User: The target is an electron transfer flavoprotein subunit alpha/FixB family protein from Betaproteobacteria, possibly a single domain of it.

Target sequence: MKHILVIAKHNQAEALRVAAGLTLLNDAVRVIVPGPLAQTPAVTEQTEVLDFAEVPCEELADAPAPAAVIATAILESQVLYVI

Starting nanobody sequence: QVQLQESGGGLVQPGGSLRLSCAASGRTFNNFLLGWFRQAPGKGREFVASIRWLSLITDYTDSVKGRFTISRDNAKNTMYLQMNNLKPEDTATYYCARNRIGRESRDESDYIHWGQGTQVTVSS

Co-folded model of the target and the binder:
């Protein structure tokens, strides 16, 4: 089992879609969204898929130290995607 | 689906303390925003506290600030609510639940996967 981190930095809908697809293997997938989640149909569709698949996803728009949180998550991961 | 089970409720005197636990089965419990709600007899279910899984940011309803502390131990798949200086007004059934992605932490309708509840009674 690999620990996979997906950071939804540039294209949230695509990042979330990739994260959902990665769960088809027996790997631990989690998602960080550095900015606020967009309220578009494309993004909302993917958050519903992630909820169904029980994939963790946390937005950090309001976090007091987002860089430290991201750095810790990267250090805990074996595979990193930034999308 | 995540299954949640509360424990640690009981009967205490005013000023006493209890620690509630919310344990989950399933591999993703420790990776969600989690919350505690409570329901007094004849009243609606109200928000008590929440904690995020990565940033560990907490939120509390005003009436419990300074008395209650939410925490989580992700290695044990368990969330805790330490309740100090308990008052008769804290008497309720306490529930834990998981929030949906991208939703507000205080709105009951944005939580899913509710536990069965544990009773807390504060009485002299």
């Amino acid at each position: 089992m690999k620990h996979i981190l997906v950071i939804a930095k540039h294209n949230q809908a695509e990042a979330l879609r990739v994260a959902a697809g990665l769960t088809l293997l027996n790997d631990a997938v989690r998602v960080i969204v550095p900015g606020p989640l967009a309220q578009t149909p494309a993004v909302t569709e993917q958050t519903e898929v992630l909820d169904f698949a029980e994939v963790p996803c946390e937005e950090l728009a309001d976090a007091p130290a987002p860089a430290a949180v991201i750095a810790t998550a990267i250090l805990e991961s074996q595979v990193l995607y930034v999308i | 689906q995540v299954q949640l089970q509360e424990s640690g409720g009981g009967l205490v005197q005013p000023g006493g303390s209890l620690r509630l636990s919310c344990a989950a089965s399933g591999r993703t419990f420790n990776n969600f925003l989690l919350g505690w709600f409570r329901q007094a007899p004849g009243k609606g279910r109200e928000f008590v506290a929440s904690i995020r899984w990565l940033s560990l940011i907490t939120d509390y309803t005003d009436s419990v600030k300074g008395r209650f502390t939410i925490s989580r131990d992700n290695a044990k798949n368990t969330m805790y609510l330490q309740m100090n200086n308990l008052k008769p007004e804290d008497t309720a059934t306490y529930y834990c639940a998981r929030n949906r992605i991208g939703r507000e932490s205080r709105d009951e309708s944005d939580y899913i996967h509710w536990g069965q509840g544990t009773q807390v009674t504060v009485s002299s």

What is the site like?

Reply: It spans helix, strand and loop, mixing the target's acidic Asp51, Glu54 and Glu58 with nonpolar residues such as Leu50, Pro56 and Pro64. All three of the nanobody's binding loops, CDR1 to CDR3, reach it. Numbering is sequential along each chain, with no antibody scheme. All structures and effects on binding here are computed, so they are plausible guesses rather than measurements.

User: Is complex formation favoured or disfavoured by giving the binder arginine in place of Thr28 and valine in place of Ser55?

Reply: Disfavoured, in the prediction. Thr28 in CDR1 only grazes target Glu54, while Ser55 in CDR2 hydrogen-bonds to target Glu58 through both backbone and side chain. Valine lacks the hydroxyl, a plausible cost, but the variant cannot be placed reliably. Neither substitution is kept.

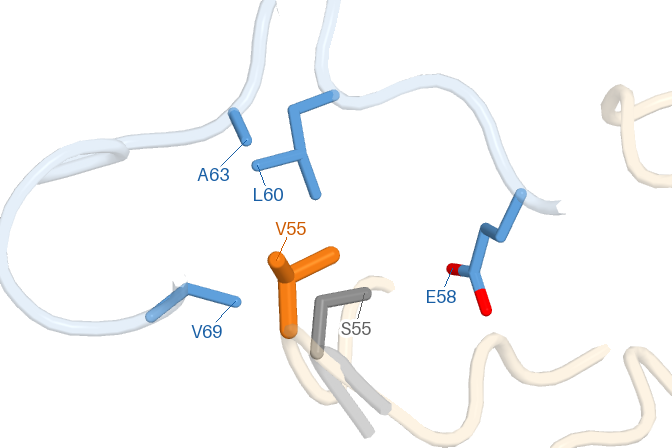
Valine in place of Ser55 near target Glu58 and Leu60, with the old side chain gray, the new one orange and target residues blue. Each close-up shows one of several predicted models, with close polar atoms joined by dashes; some don't hold up in repeat predictions, and the text doesn't count them.

User: Are asparagines in place of Arg52 and Ile101 tolerated without loss of affinity?

Reply: No, predicted affinity falls. Arg52 in CDR2 rests against target Glu58 and hydrogen-bonds to the backbone of Glu59. Ile101 in CDR3 nestles among target Thr47, Leu50, Asp51 and Cys57. Short, polar asparagine probably replaces neither well, though the new pose is uncertain. The starting design stays.

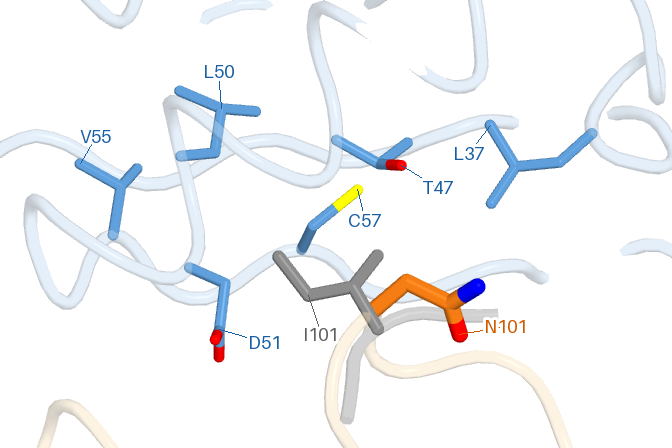
Asparagine in place of Ile101, near target Thr47, Leu50, Asp51 and Cys57.

User: Does the binder gain or lose affinity with valine in place of Leu54 and alanine in place of Ser55?

Reply: It is expected to lose affinity, so both are dropped. Leu54 in CDR2 lies against target Ile32 and Val69, and no dependable pose shows what valine does there. Alanine again removes the hydroxyl that bonds to target Glu58, making that loss a suspect.

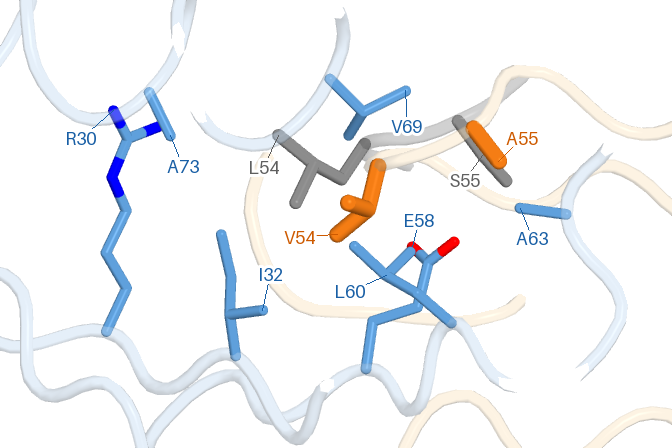
Valine in place of Leu54 and alanine in place of Ser55, overlaid on the earlier pose near target Ile32, Glu58 and Val69.

User: How do asparagine in place of Arg27 and valine in place of Ile57 alter the interaction?

Reply: The modelled interaction is enhanced, and this becomes the best design so far. In CDR1, position 27 trades a faint contact with target Asn26 for faint ones with Met1 and Ala28. In CDR2, the smaller valine keeps target Pro64 but gives up Ala63. These contacts do not explain the gain.

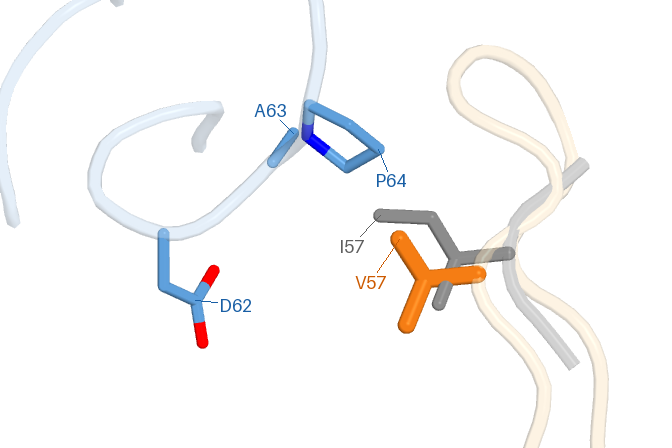
Valine in place of Ile57, beside target Asp62, Ala63 and Pro64.

User: With tyrosines in place of Ile101 and His113, how does the variant bind compared with the best design so far?

Reply: It is predicted to bind more weakly and is set aside. Ile101 has its nonpolar contacts plus a backbone hydrogen bond to target Asp51, whereas His113, also in CDR3, only brushes target Glu54. Without a trustworthy pose, neither tyrosine can be singled out.

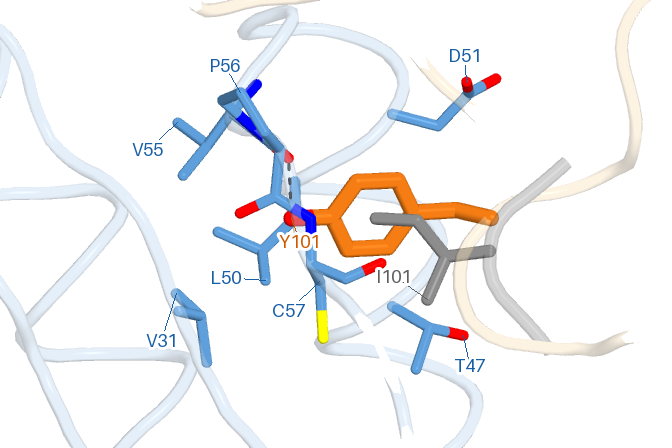
Tyrosine in place of Ile101, near target Thr47, Leu50 and Asp51.

User: Is a variant with arginine in place of Asn27 and tyrosine in place of Phe32 worse at binding?

Reply: Yes, far worse by prediction, so neither is kept. Arginine undoes part of the earlier winning pair. Phe32 in CDR1 lies against target Glu54 and Pro56, where an added hydroxyl may fit poorly, but the variant's placement is too uncertain to tell.

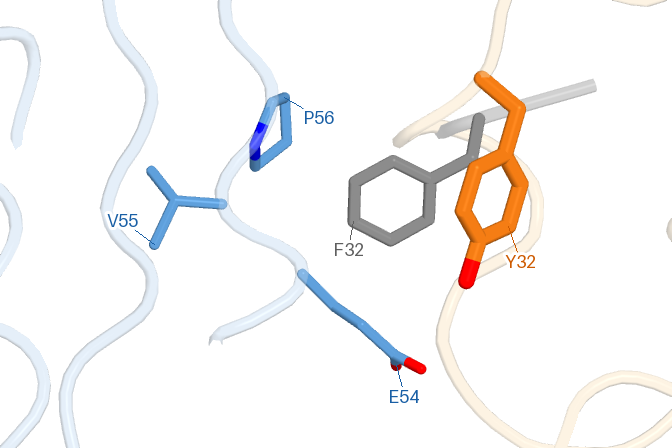
Tyrosine in place of Phe32, beside target Glu54, Val55 and Pro56.

User: Do alanine in place of Leu54 and tyrosine in place of Ile101 favour or disfavour complex formation?

Reply: They are computed to favour it, and both carry forward. Ala54 sheds leucine's side-chain contacts but keeps the backbone hydrogen bond to target Glu58. Tyr101 meets target Thr47, Glu48 and Asp51, leaving Leu50 and Cys57. Elsewhere, binder Asn31 gains a hydrogen bond to target Arg30, and binder Arg100 a salt bridge to target Asp51. Since Tyr101 also appears in a losing pair, its partner substitution seems to matter.

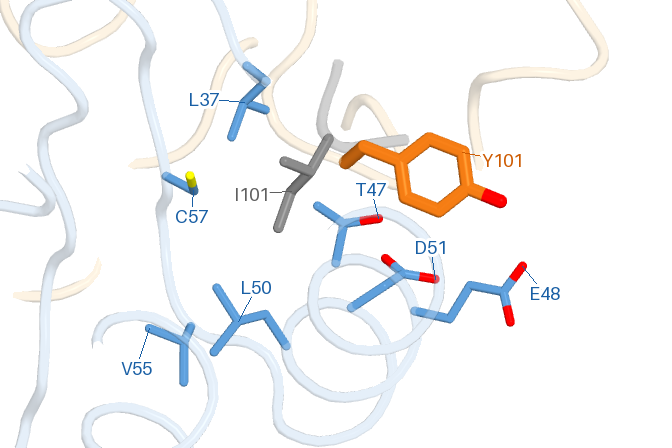
Tyrosine in place of Ile101, near target Thr47, Glu48 and Asp51.

User: Are arginine in place of Asn99 and isoleucine in place of Tyr101 tolerated without loss of affinity?

Reply: Yes, and predicted affinity even improves greatly, making this the best design so far. Isoleucine recovers target Leu50, Cys57 and the backbone bond to Asp51, suggesting that a branched aliphatic side chain suits this patch. Position 99 makes no lasting target contact before or after, but arginine might influence the shape of CDR3. Binder Arg98, Arg103 and Ile112 gain contacts with target Glu54, Gln39 and Asp51 respectively, while Arg100 loses its salt bridge.

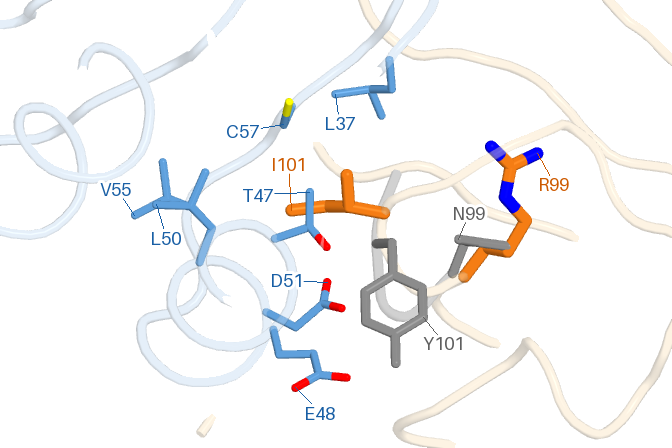
Isoleucine in place of Tyr101 and arginine in place of Asn99, with target Thr47, Leu50, Asp51 and Cys57.

User: Tell me whether affinity is gained or lost with valine in place of Arg100 and lysine in place of Arg103.

Reply: Much of the predicted affinity is lost, and the pair is dropped. Val100 sits more fully against target Asp51 than arginine does, but Lys103 loses target Gln39. Arginine's longer reach and flat guanidinium group may matter, as may removing a positive charge near an acidic surface.

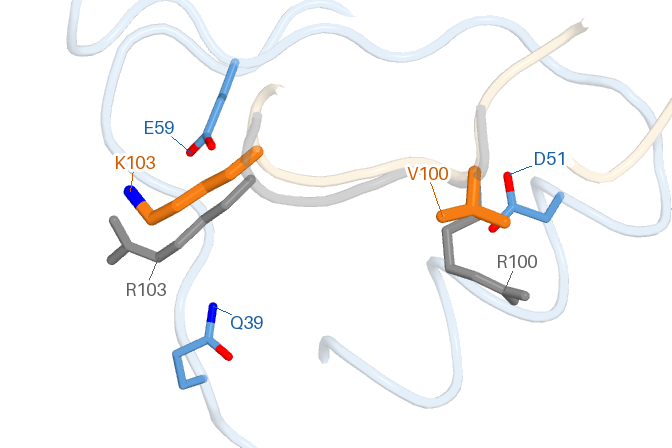
Lysine in place of Arg103 and valine in place of Arg100, with target Gln39, Asp51 and Glu59.

User: State how methionine in place of Asn30 and glutamine in place of Arg103 alter the interaction.

Reply: The modelled interaction is greatly diminished, so neither stays. Met30 in CDR1 loses target Pro56, and Gln103 leaves target Gln39, only skimming Glu59. Binder Phe29 also comes away from target His3, Ile4 and Val29, so the disturbance seems to spread along CDR1.

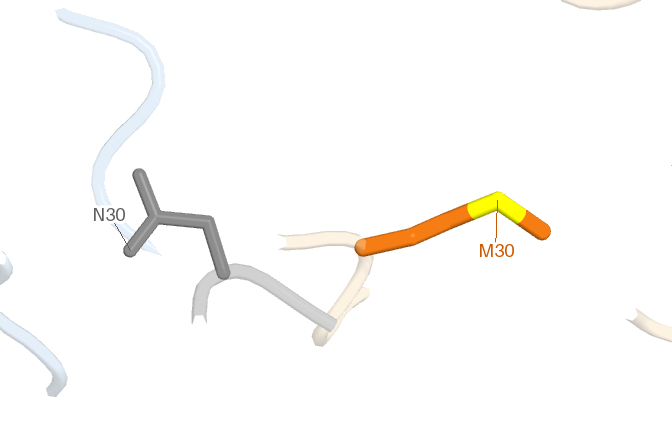
Methionine in place of Asn30, with the old binder overlaid on the new pose and no target residue near enough to draw.

User: How does binding compare with the best design so far given valine in place of Phe32 and glycine in place of Arg103?

Reply: It is predicted to be far weaker, and both are discarded. Val32 loses target Glu54 and Pro56, and Gly103 loses target Gln39, probably because both are too small to reach. Binder Phe29 also loses its backbone hydrogen bond to target Arg30.

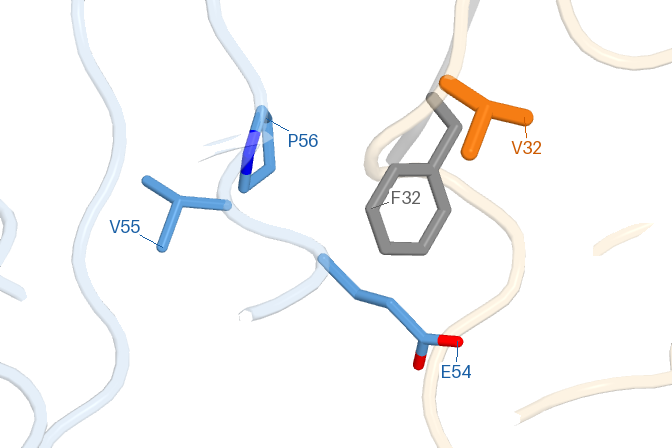
Valine in place of Phe32, with target Glu54, Val55 and Pro56.

User: Is binding worse with tyrosine in place of Phe29 and leucine in place of Arg103?

Reply: Yes, computed binding is far worse, and the design stays unchanged. Phe29 touches target His3, Ile4, Ala28, Val29 and Arg30, whereas tyrosine loses Ile4, Val29 and the backbone bond to Arg30. Leu103 misses target Gln39. Each replacement of Arg103 accompanies a large setback, though always alongside another substitution.

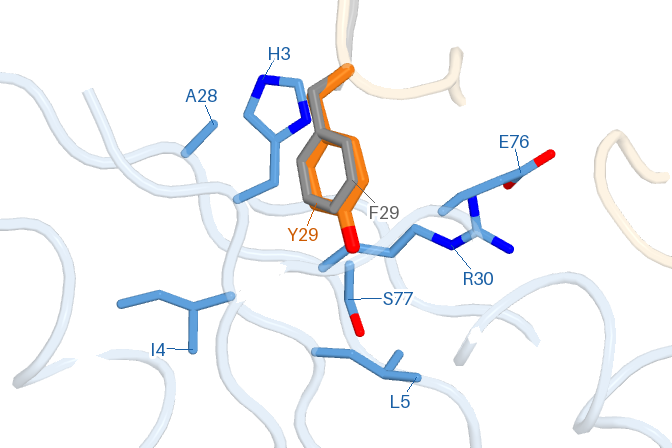
Tyrosine in place of Phe29, near target His3, Ile4, Ala28 and Arg30.

User: Is complex formation favoured or disfavoured by phenylalanine in place of Leu33 and isoleucine in place of Val57?

Reply: Strongly disfavoured, as modelled, so neither is adopted. Phe33 in CDR1 makes fuller contact with target Glu58, but Ile57 holds only target Ala63, where valine now holds Pro64 too. Binder Arg52 swaps its bond to target Glu59 for a salt bridge with Asp62, and binder Arg103 loses target Gln39. The extra bulk may displace neighbouring contacts.

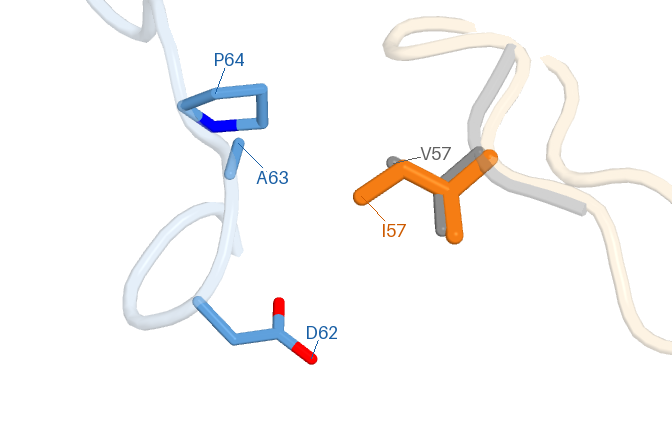
Isoleucine in place of Val57, beside target Asp62, Ala63 and Pro64.

User: Can the binder take tryptophan in place of Phe29 and methionine in place of Phe32 without losing affinity?

Reply: No, expected affinity drops, and both phenylalanines stay. The larger Trp29 reaches target Glu76 and Ser77 but loses Ile4, Val29 and the backbone bond to Arg30. Met32 keeps target Pro56 without Glu54. The new contacts apparently fail to make up for the old.

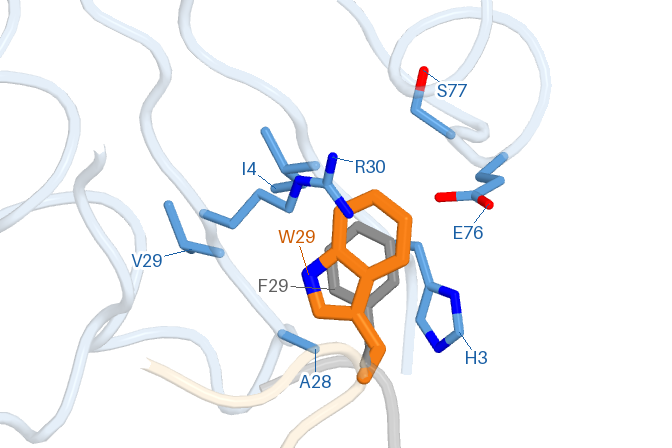
Tryptophan in place of Phe29, near target His3, Arg30, Glu76 and Ser77.

User: Does a variant with tyrosine in place of Phe29 and asparagine in place of Phe32 gain or lose affinity?

Reply: It loses heavily in the prediction and is not kept. Tyr29 hydrogen-bonds to the target backbone at Ile4, and Asn32 at Cys57. Yet the snug contacts with target Ile4, Val29 and Glu54 disappear, and binder Trp53 leaves target Arg30 and Ile32. Added hydrogen bonds seem a poor exchange for that packing.

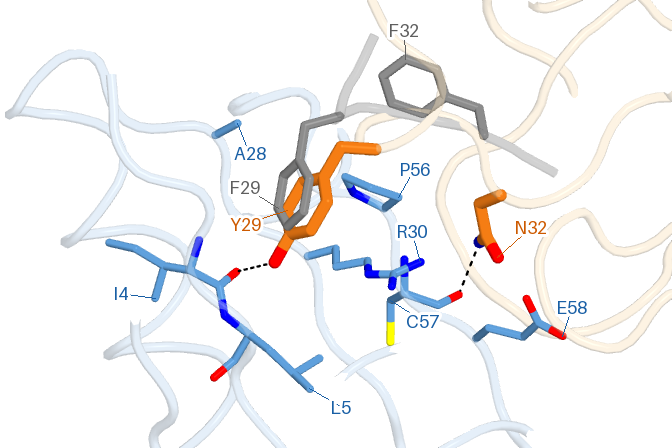
Tyrosine in place of Phe29 and asparagine in place of Phe32, with target Ile4, Arg30, Pro56 and Cys57.

User: What do tryptophan in place of Phe29 and tyrosine in place of Arg52 do to the interaction?

Reply: The computed interaction is diminished, so both are dropped. In this trial Trp29 keeps all of phenylalanine's contacts and adds target Ser77. Tyr52 stays against target Glu58 but loses the bond to Glu59. That may contribute, as may binder Trp53 and Arg103 leaving target Ile32 and Gln39.

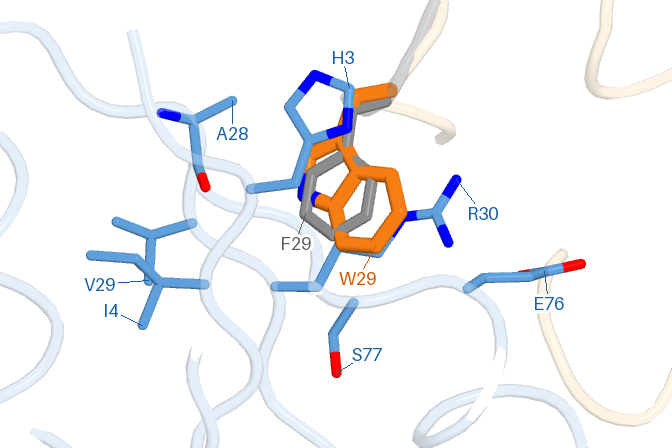
Tryptophan in place of Phe29, near target Ile4, Val29, Arg30 and Ser77.

User: Describe binding with leucine in place of Ala54 and glycine in place of Ile101, compared with the best design so far.

Reply: It is expected to be far weaker, and neither carries forward. Leu54 regains side-chain contact with target Ile32, Glu58 and Val69, but Gly101 keeps only the backbone bond to target Asp51, and binder Arg98 loses its salt bridge there. Emptying the patch that isoleucine fills is a likely cost, though leucine may share the blame.

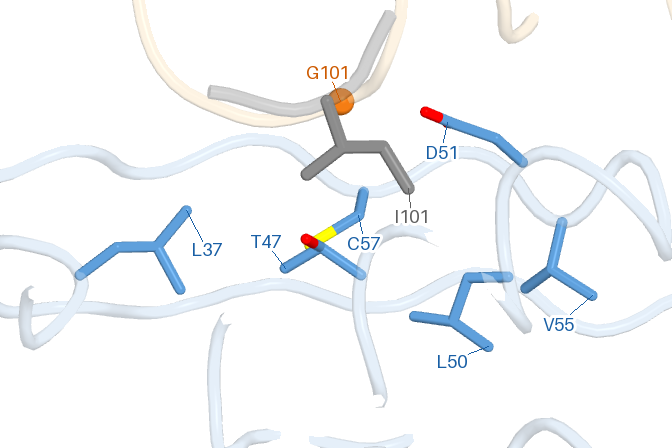
Glycine in place of Ile101, near target Thr47, Leu50, Asp51 and Cys57.

User: Is the variant with tyrosine in place of Phe29 and valine in place of Ala54 worse at binding?

Reply: Yes, it is predicted to be worse and is set aside. Tyr29 keeps phenylalanine's contacts and adds a hydrogen bond to target Ile4, while Val54 leans on target Glu58 and Val69. However, binder Trp53 loses target Arg30, Ile32 and Pro56, which may outweigh those local gains.

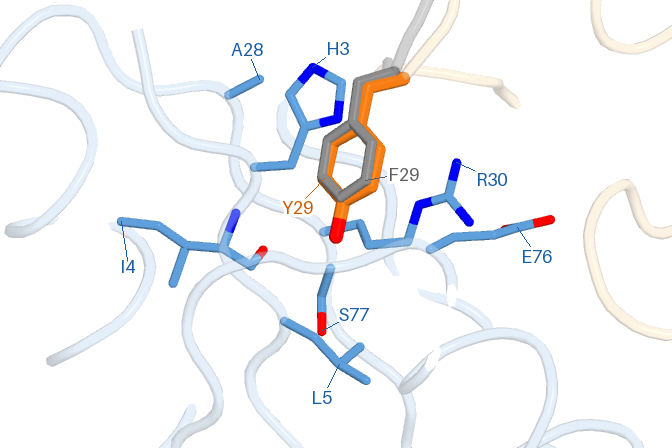
Tyrosine in place of Phe29, beside target His3, Ile4 and Arg30.

User: Which design is best overall?

Reply: The one with asparagine in place of Arg27, alanine in place of Leu54, valine in place of Ile57 and arginine in place of Asn99. It is predicted to bind far better than the start, with a confidently modelled interface.

Final sequence: QVQLQESGGGLVQPGGSLRLSCAASGNTFNNFLLGWFRQAPGKGREFVASIRWASLVTDYTDSVKGRFTISRDNAKNTMYLQMNNLKPEDTATYYCARRRIGRESRDESDYIHWGQGTQVTVSS

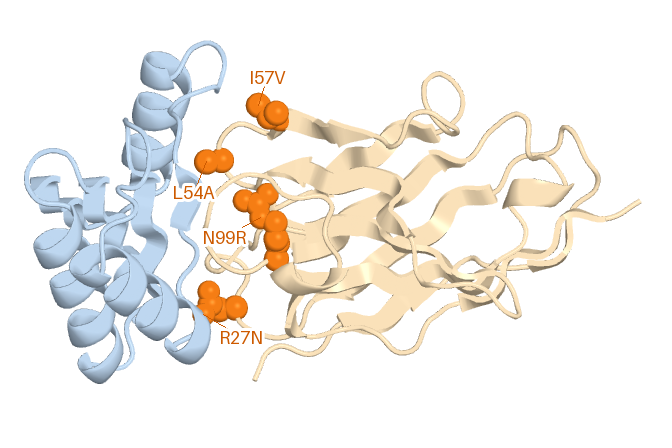
The final complex, with the target pale blue, the binder pale orange and side chains that differ from the start as orange spheres.

User: What does this target want from a binder?

Reply: The predictions favour well-fitted nonpolar side chains: binder Phe29 against the target's His3, Ile4 and Ala28 to Arg30, Phe32 over its Glu54 and Pro56, Trp53 across its Arg30, Ile32 and Pro56 to Glu58, and Ile101 by its Leu50 and Cys57. They also favour polar anchors, with the CDR2 backbone and Ser55 hydroxyl bonding to target Glu58, and arginines at binder positions 52, 98 and 103 meeting target Glu59, Asp51 and Gln39. Small residues appear to suit binder positions 54 and 57, and Arg99 may help indirectly.

They argue against removing the Ser55 hydroxyl, replacing Phe29, Phe32 or Arg103, shrinking Ile101, or adding contacts at the expense of Trp53. Because every trial pairs substitutions, these preferences for individual positions remain inferences.